The target is a PqqD family protein from Candidatus Bathyarchaeota archaeon.

Target sequence: MKLKFFRESIVLKLSEDWDILEDFNGNSYLLNLKSGEAYEISPVIFRFLSLLDGKKTLKEIIDVLAQTFLNNETFDKSLNFFLKEGLKKGFLKKCFI

Starting antibody Fv, with heavy (HC) and light (LC) chains each numbered sequentially: VH: QVQLVQSGAEVKKPGASVKVSCKASGYTFTRYSMNWVRQAPGQGLEWMGNIYPNDGDTNYNEKFKNRVTMTRDTSTSTVYMELSSLRSEDTAVYYCARDFFHGLLYWGQGTLVTVSS VL: DIVMTQSPDSLAVSLGERATINCKSSQSLQQSGTTKNLLTWYQQKPGQPPKLLIYWADRRASGVPDRFSGSGSGTDFTLTISSLQAEDVAVYYCQNSKPSGKTFGGGTKVEIK

Modelled complex:
């Protein structure tokens, strides 16, 4: 599995006003704690975001996900889109240039 | 356990100001916006505004924008709502309520403010 | 601001019968780029703060009985109590839950017929 638009050595984090959580029904959310704005996210995206610790590289996180989730073209496209939008909209940030 | 404990009932004269407090516990105070909602006797709920305790940023309902001030004290985990130039129609129960999942899940017990001559 | 209109203002329903409350918004409550609707329902009993029942138009909060359900999209929403119980006597409010302009409907009082 390979992300076409990202170096595998980059380190990402959630921006400070954003967090993830699950409701009582098992639905997963990406939430802006300041505005209250929330988006429902898939289990794989929830797991990806839960692994962001400011230390793991993108490659390390993808390797962990590959142990649990089916890797296919749809998954790769979804993750690439999510990462691009997250950086563009500012809920993801790069660590260490 | 999330708890929001508000200050006691107030009686004020027209033209005065009132400052209601809401002390939060059971969660990271700075990480969640706090809302103020009021309810006049026999009337519906009216959103007044909110404050984000991390940076103190506020959003006010336009109806109250010129008379309301919301502040916080992070050292005591307390939010304040001050309403100035009080009128008899400001008689209401004032609630603090914390955001969660595009809803107000945690509510204070309410503070009755009575404005009478 | 988004205006929230509830109907009816009051409703009398026999025990065990269905109660239906409508809420209409002046603008769409659909979250941009999704199919989700940012509409919240509350129950309020005398002398108590409101209790959150339904969020995102159709999701029950923890501990809310399954006789409560929400439906609708865009500008038209419904709260249904499938079999009214004595403890359901209350005022029900809808709320625009978009990040800005969190306005409430005028409320619907539900009573036993």
């Amino acid at each position: 599995m390979k992300l076409k638009f990202f170096r595998e050595s980059i380190v990402l984090k959630l921006s400070e006003d954003w967090d993830i959580l699950e409701d009582f029904n098992g639905n997963s959310y990406l939430l802006n704690l300041k505005s209250g704005e929330a988006y429902e996210i898939s289990p794989v995206i929830f797991r990806f975001l839960s692994l962001l610790d400011g230390k793991k590289t993108l490659k390390e996180i993808i390797d962990v996900l590959a142990q649990t989730f089916l890797n296919n073209e749809t998954f790769d496209k979804s993750l690439n889109f999510f990462l691009k939008e997250g950086l563009k909209k500012g809920f993801l940030k790069k660590c260490f240039i | 356990q999330v708890q929001l404990v508000q200050s006691g009932a107030e009686v004020k004269k027209p033209g005065a100001s009132v400052k209601v407090s809401c002390k939060a516990s059971g969660y990271t105070f700075t990480r969640y916006s706090m809302n103020w909602v009021r309810q006049a006797p026999g009337q519906g709920l009216e959103w007044m505004g909110n404050i984000y305790p991390n940076d103190g940023d506020t959003n006010y309902n336009e109806k109250f924008k010129n008379r309301v001030t919301m502040t916080r004290d992070t050292s005591t985990s307390t939010v304040y709502m001050e309403l100035s130039s009080l009128r008899s129609e400001d008689t209401a129960v004032y609630y603090c309520a914390r955001d969660f999942f595009h809803g107000l899940l945690y509510w204070g017990q309410g503070t009755l403010v009575t404005v009478s001559s | 601001d988004i205006v929230m209109t509830q109907s009816p203002d009051s409703l009398a329903v026999s025990l065990g019968e269905r109660a239906t409350i409508n809420c209409k918004s002046s603008q769409s409550l659909q979250q941009s780029g999704t199919t989700k609707n940012l509409l919240t329902w509350y129950q309020q009993k005398p002398g108590q703060p409101p209790k959150l029942l339904i969020y995102w138009a159709d999701r029950r909060a923890s501990g809310v009985p399954d006789r409560f359900s929400g439906s609708g999209s865009g500008t038209d929403f419904t709260l249904t109590i499938s079999s009214l119980q004595a403890e359901d006597v209350a005022v029900y409010y809808c709320q625009n839950s978009k990040p800005s302009g969190k306005t409430f409907g005028g409320g619907t009082k539900v009573e036993i017929k």

All structures and binding effects described here are predicted by computation, and none is an experimental result.

The first step makes the replacements HC N54->R/HC F100->W, and the predicted effect is positive. In CDR-H2, HC N54 only grazes target D17, whereas the longer, positively charged arginine forms salt bridges with target E16 and D17. HC W100 in CDR-H3, like the phenylalanine before it, hardly reaches target L21. Elsewhere, HC R31 gains a hydrogen bond to the backbone of target W18. Charge pairing is a plausible explanation, although the replacements are not tested separately. The variant becomes the parent sequence, on which further changes are made and judged.

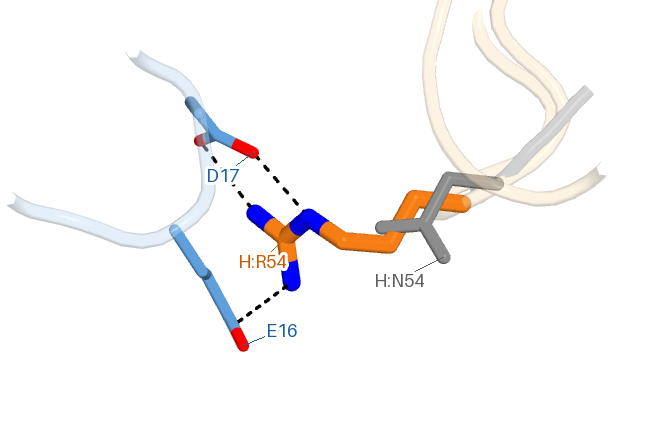
HC N54->R beside target E16 and D17, with the old side chain in gray, the new one in orange and target residues in blue. Each close-up shows one of several predicted models, with close polar atoms joined by dashes; some don't hold up in repeat predictions, and the text doesn't count them.

With HC Y32->H/LC R59->L, the antibody is predicted to bind more tightly. HC Y32 in CDR-H1 hydrogen-bonds to target D19 and rests against L33, while histidine makes no lasting contact. In CDR-L2, LC R59 gives up a hydrogen bond to target Y29 and a salt bridge to E40, leaving a leucine that skims the surface. Other contacts also lapse, including the salt bridge from LC K36 to target E40. In exchange, HC W100 settles against target D23 and F24, and HC H102 bonds to the backbone of target G36. A better seating of CDR-H3 may outweigh the losses. Both replacements enter the parent sequence.

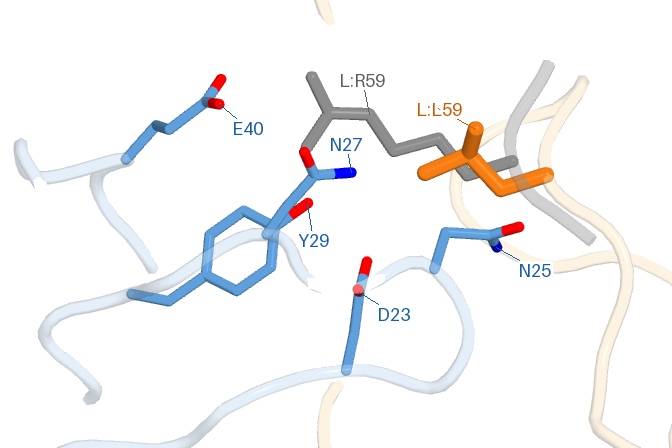
LC R59->L with target D23, N25, N27, Y29 and E40.

The next step, HC R31->L/HC D57->N, has a strongly negative predicted effect. HC R31 in CDR-H1 forms a salt bridge with target D19, hydrogen-bonds to the backbone of E16 and W18, and lies against L33. Leucine preserves only the L33 contact. In CDR-H2, HC N57 still touches target K34 but lacks the charge for the aspartate's salt bridge. Packing alone seems a poor substitute for these polar interactions, and the parent sequence stays.

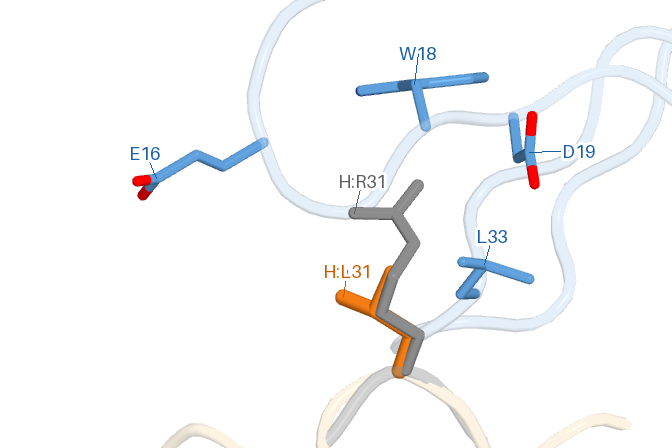
HC R31->L with target E16, W18, D19 and L33.

HC D57->E/LC G101->R leaves predicted binding essentially unchanged. Glutamate keeps both the packing and the salt bridge with target K34, which suggests room for a longer acid. LC position 101 in CDR-L3 has no stable target contact as either glycine or arginine. LC W56 gains a hydrogen bond to target Y29 and LC P99 meets target E37, without net benefit. Neither replacement is kept.

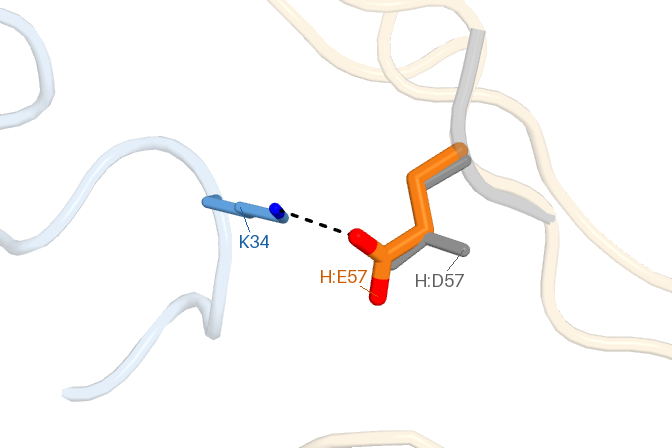
HC D57->E beside target K34.

The variant HC Y52->W/HC R54->W is predicted to bind more weakly. HC Y52 in CDR-H2 hydrogen-bonds to target D17 and lies against D17, L33 and K34. Tryptophan there keeps the K34 contact and bonds to the L33 backbone instead. HC W54 spreads over target E16, D17, L33 and K34 and hydrogen-bonds to D17, but the arginine's salt bridges are gone. HC D55 also ends up near the like-charged target D17. Poorer charge matching probably outweighs the added aromatic surface, and the pair is dropped.

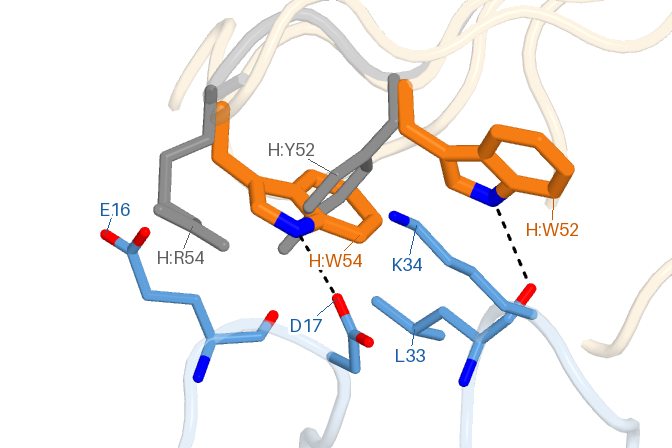
HC Y52->W/HC R54->W with target E16, D17, L33 and K34, the old binder superimposed on the new pose.

For HC D57->I/LC P99->V, the predicted effect is negative. Isoleucine cannot form the salt bridge with target K34 and scarcely reaches that residue. In CDR-L3, LC P99 rests against target S35, which valine only brushes. Either the missing charge or the loss of proline's constraint on the loop could contribute. The parent sequence is retained.

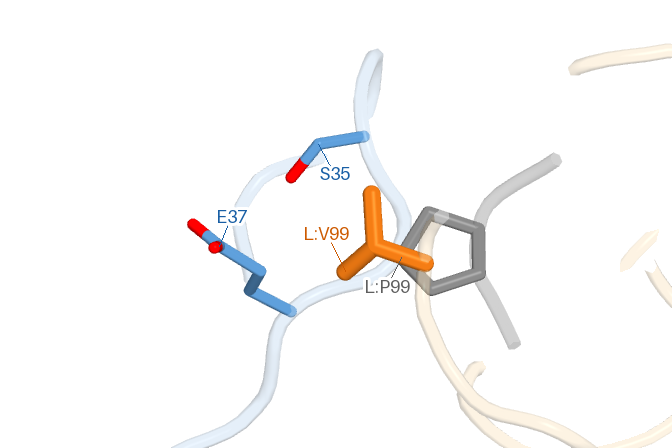
LC P99->V with target S35 and E37.

Making HC F101->L/LC S62->N gives a positive predicted effect. In CDR-H3, leucine keeps the phenylalanine's contacts with target L21 and Y29 but releases A38. HC H102 now bonds to the backbone of target A38 and lies against E37, while LC Q31 gains a hydrogen bond to E37. In CDR-L2, LC N62 touches target F24 as serine does, and LC Y55 loses its bond to the F24 backbone. The smaller hydrophobic side chain may let its neighbors approach the target strand, though its share cannot be separated from that of the asparagine. Both replacements are carried forward.

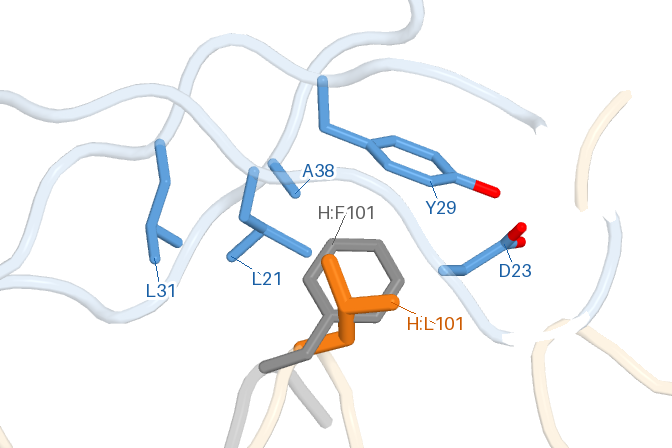
HC F101->L with target L21, D23, Y29, L31 and A38.

Weaker binding is predicted for HC R31->K/LC Q31->I. Lysine retains the salt bridge with target D19 and the contact with L33, but not the backbone hydrogen bonds to E16 and W18, which suit arginine's broad guanidinium group. In CDR-L1, isoleucine cannot reproduce the glutamine's bonds to target E37 and the A38 backbone, and LC P99 also leaves E37. Lost hydrogen bonding on both chains is the likely cost, and the variant is set aside.

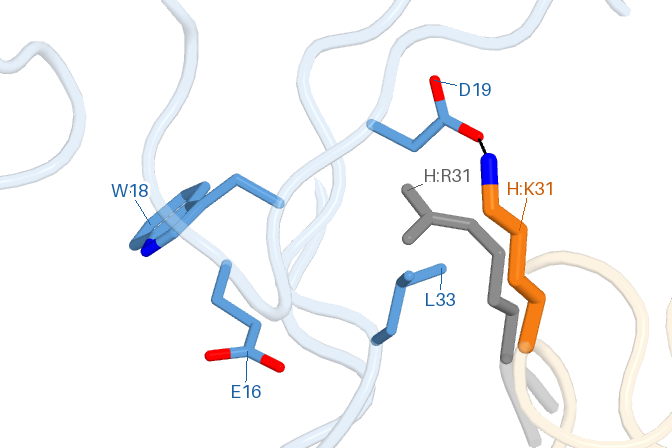
HC R31->K with target E16, W18, D19 and L33.

After HC D57->E/HC W100->V, the antibody is predicted to bind far more weakly. Glutamate again maintains the salt bridge with target K34. The small valine, however, loses the tryptophan's contacts with target D23 and F24. Hydrogen bonds also disappear between HC H102 and target A38, LC Q31 and target E37, and LC Y55 and target N25. The pattern suggests a wider loosening around CDR-H3, although the valine is not tested alone. The parent sequence stands.

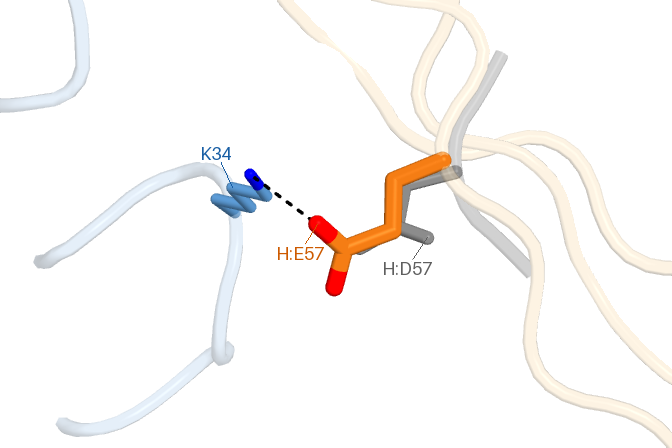
HC D57->E and the nearby target K34.

The predicted effect of HC S33->E/HC Y52->D is strongly negative. In the parent sequence, HC S33 in CDR-H1 lies at the fringe of target L33 and K34, and HC Y52 covers those residues and D17. The variant yields no reliable bound arrangement, so its contacts cannot explain the result. Removing an aromatic ring and adding acids near target D17 is plausibly unfavorable. Neither replacement is adopted.

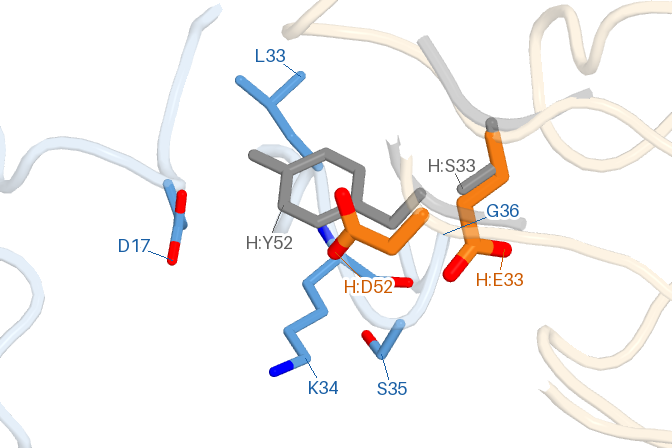
HC S33->E/HC Y52->D superimposed on the parent's pose, with target D17, L33, K34, S35 and G36.

LC L59->P/LC P99->V is predicted to bind much more weakly. LC L59 lightly touches target D23, N25, N27 and Y29, and proline retains only a glancing contact with N25. LC V99 loses the proline's contact with target E37. HC H102 loses its hold on target E37 and A38 and meets G36, while LC Q31 no longer bonds to E37. Adding one proline and removing another may reshape the light-chain loops enough to disturb their neighbors. The pair is discarded.

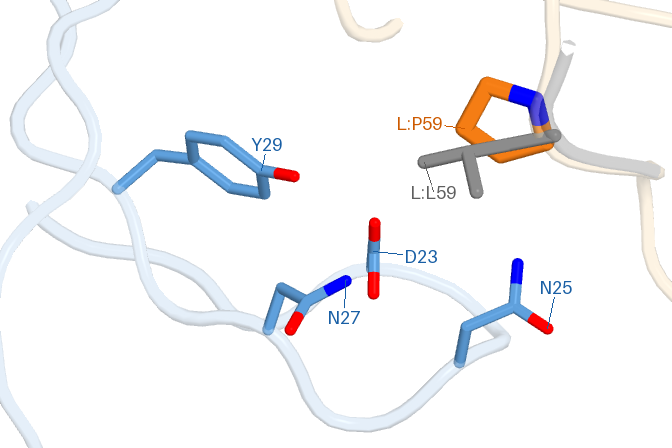
LC L59->P with target D23, N25, N27 and Y29.

The step HC R31->S/LC L59->K has a negative predicted effect. Serine loses the arginine's bonds to target E16, W18 and D19 and only just reaches L33. LC K59 remains as peripheral as leucine, approaching target E40 without forming a salt bridge, and LC W56 loses its hydrogen bond to target Y29. The new charge apparently does not make up for the well-paired one removed, so the parent sequence is unchanged.

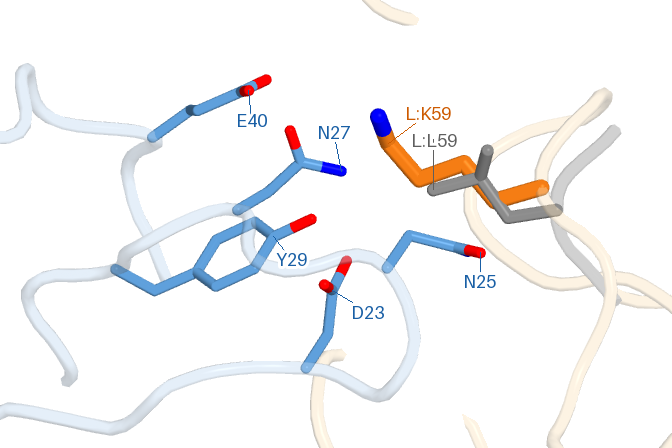
LC L59->K with target D23, N25, N27, Y29 and E40.

With LC L38->R/LC A61->L, predicted binding stays about the same. In CDR-L1, arginine turns a marginal contact with target E37 into packing and a salt bridge, and HC H102 gains a hydrogen bond to the same glutamate. In CDR-L2, leucine rests on target F24 as alanine does, but HC L105 loses its contact with that ring. Gains and losses may cancel, or the salt bridge may barely repay the cost of shedding water. The replacements are not kept.

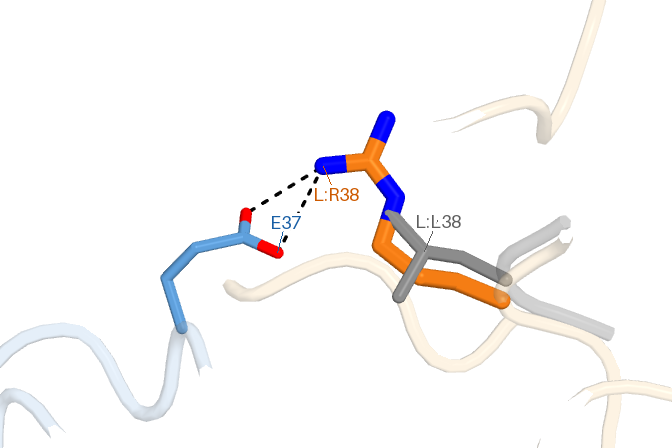
LC L38->R beside target E37.

The predicted effect of HC W100->Y/LC P99->H is neutral. Tyrosine lies against target L21 in place of D23 and F24, histidine gives up the proline's contact with target E37, and the bond from LC W56 to target Y29 lapses. Unlike valine, another aromatic residue at HC position 100 finds an alternative surface, which may explain the tolerance. The parent sequence remains in place.

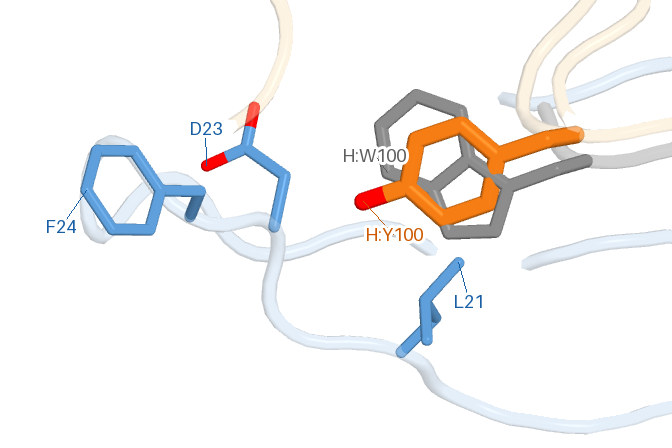
HC W100->Y with target L21, D23 and F24.

HC Y52->F/LC P99->T is predicted to bind about as tightly as the parent sequence. Phenylalanine loses the hydrogen bond to target D17 but still covers D17, L33 and K34, which suggests that the ring matters more than its hydroxyl. Threonine does not keep the proline's contact with target E37. The bonds from HC R31 to target W18 and from LC W56 to target Y29 also go, at no evident net cost. The variant is not carried forward.

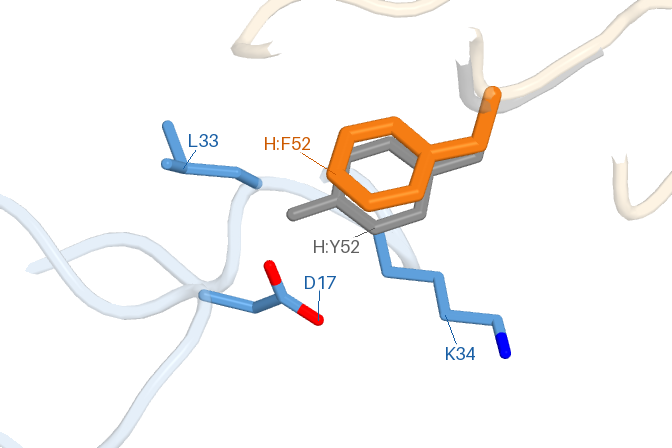
HC Y52->F with target D17, L33 and K34.

For HC Y52->W/HC W100->R, far weaker binding is predicted. The replaced rings lie against target D17, L33 and K34 and against target D23 and F24, respectively. No dependable complex emerges for the variant, so the cause is uncertain. Tryptophan may fit HC position 52 poorly, in keeping with its earlier appearance, and arginine may be unable to supply aromatic packing at HC position 100. The parent sequence is kept.

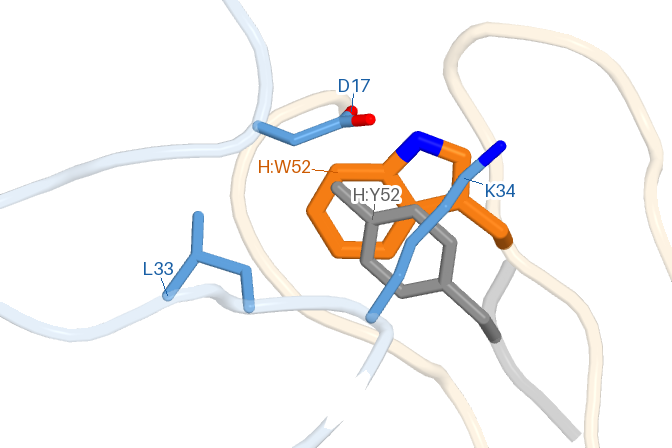
HC Y52->W with target D17, L33 and K34.

The best design overall carries HC Y32->H/HC N54->R/HC F100->W/HC F101->L/LC R59->L/LC S62->N. It is predicted to bind far more tightly than the starting antibody, and its interface is modelled with confidence.

Final sequence: VH: QVQLVQSGAEVKKPGASVKVSCKASGYTFTRHSMNWVRQAPGQGLEWMGNIYPRDGDTNYNEKFKNRVTMTRDTSTSTVYMELSSLRSEDTAVYYCARDWLHGLLYWGQGTLVTVSS VL: DIVMTQSPDSLAVSLGERATINCKSSQSLQQSGTTKNLLTWYQQKPGQPPKLLIYWADLRANGVPDRFSGSGSGTDFTLTISSLQAEDVAVYYCQNSKPSGKTFGGGTKVEIK

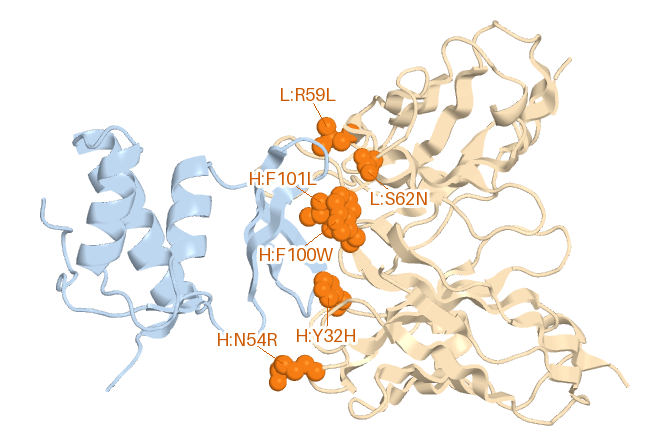
The final complex, with the target in pale blue, the binder in pale orange and side chains that differ from the start as orange spheres.

Against this target, the predictions favor charges matched to their local partners. Arginines at HC 31 and 54 engage the acidic target segment from E16 to D19, with HC R31 also bonding to its backbone. Acids at HC 55 and 57 pair with target K34, and either aspartate or glutamate makes that contact from HC 57.

They also favor nonpolar side chains of suitable size: tyrosine or phenylalanine at HC 52 against target L33 and K34, tryptophan or tyrosine at HC 100, and leucine at HC 101 over target L21 and Y29. HC L105 and LC Y55, A61 and N62 surround target F24. Hydrogen-bonding side chains at HC 102 and LC 31 hold the target strand at E37 and A38, and LC K36 pairs with target E40.

Because replacements come in pairs, the cautions for single positions are inferences. The predictions argue against replacing HC R31, removing the charge at HC 54 or 57, placing tryptophan or an acid at HC 52, or giving up the aromatic ring at HC 100. They likewise disfavor the variants with isoleucine at LC 31, proline at LC 59 or valine at LC 99, although LC 99 tolerates histidine and threonine. An added contact does not by itself improve predicted binding, so each replacement is best judged together with what its neighbors gain or lose.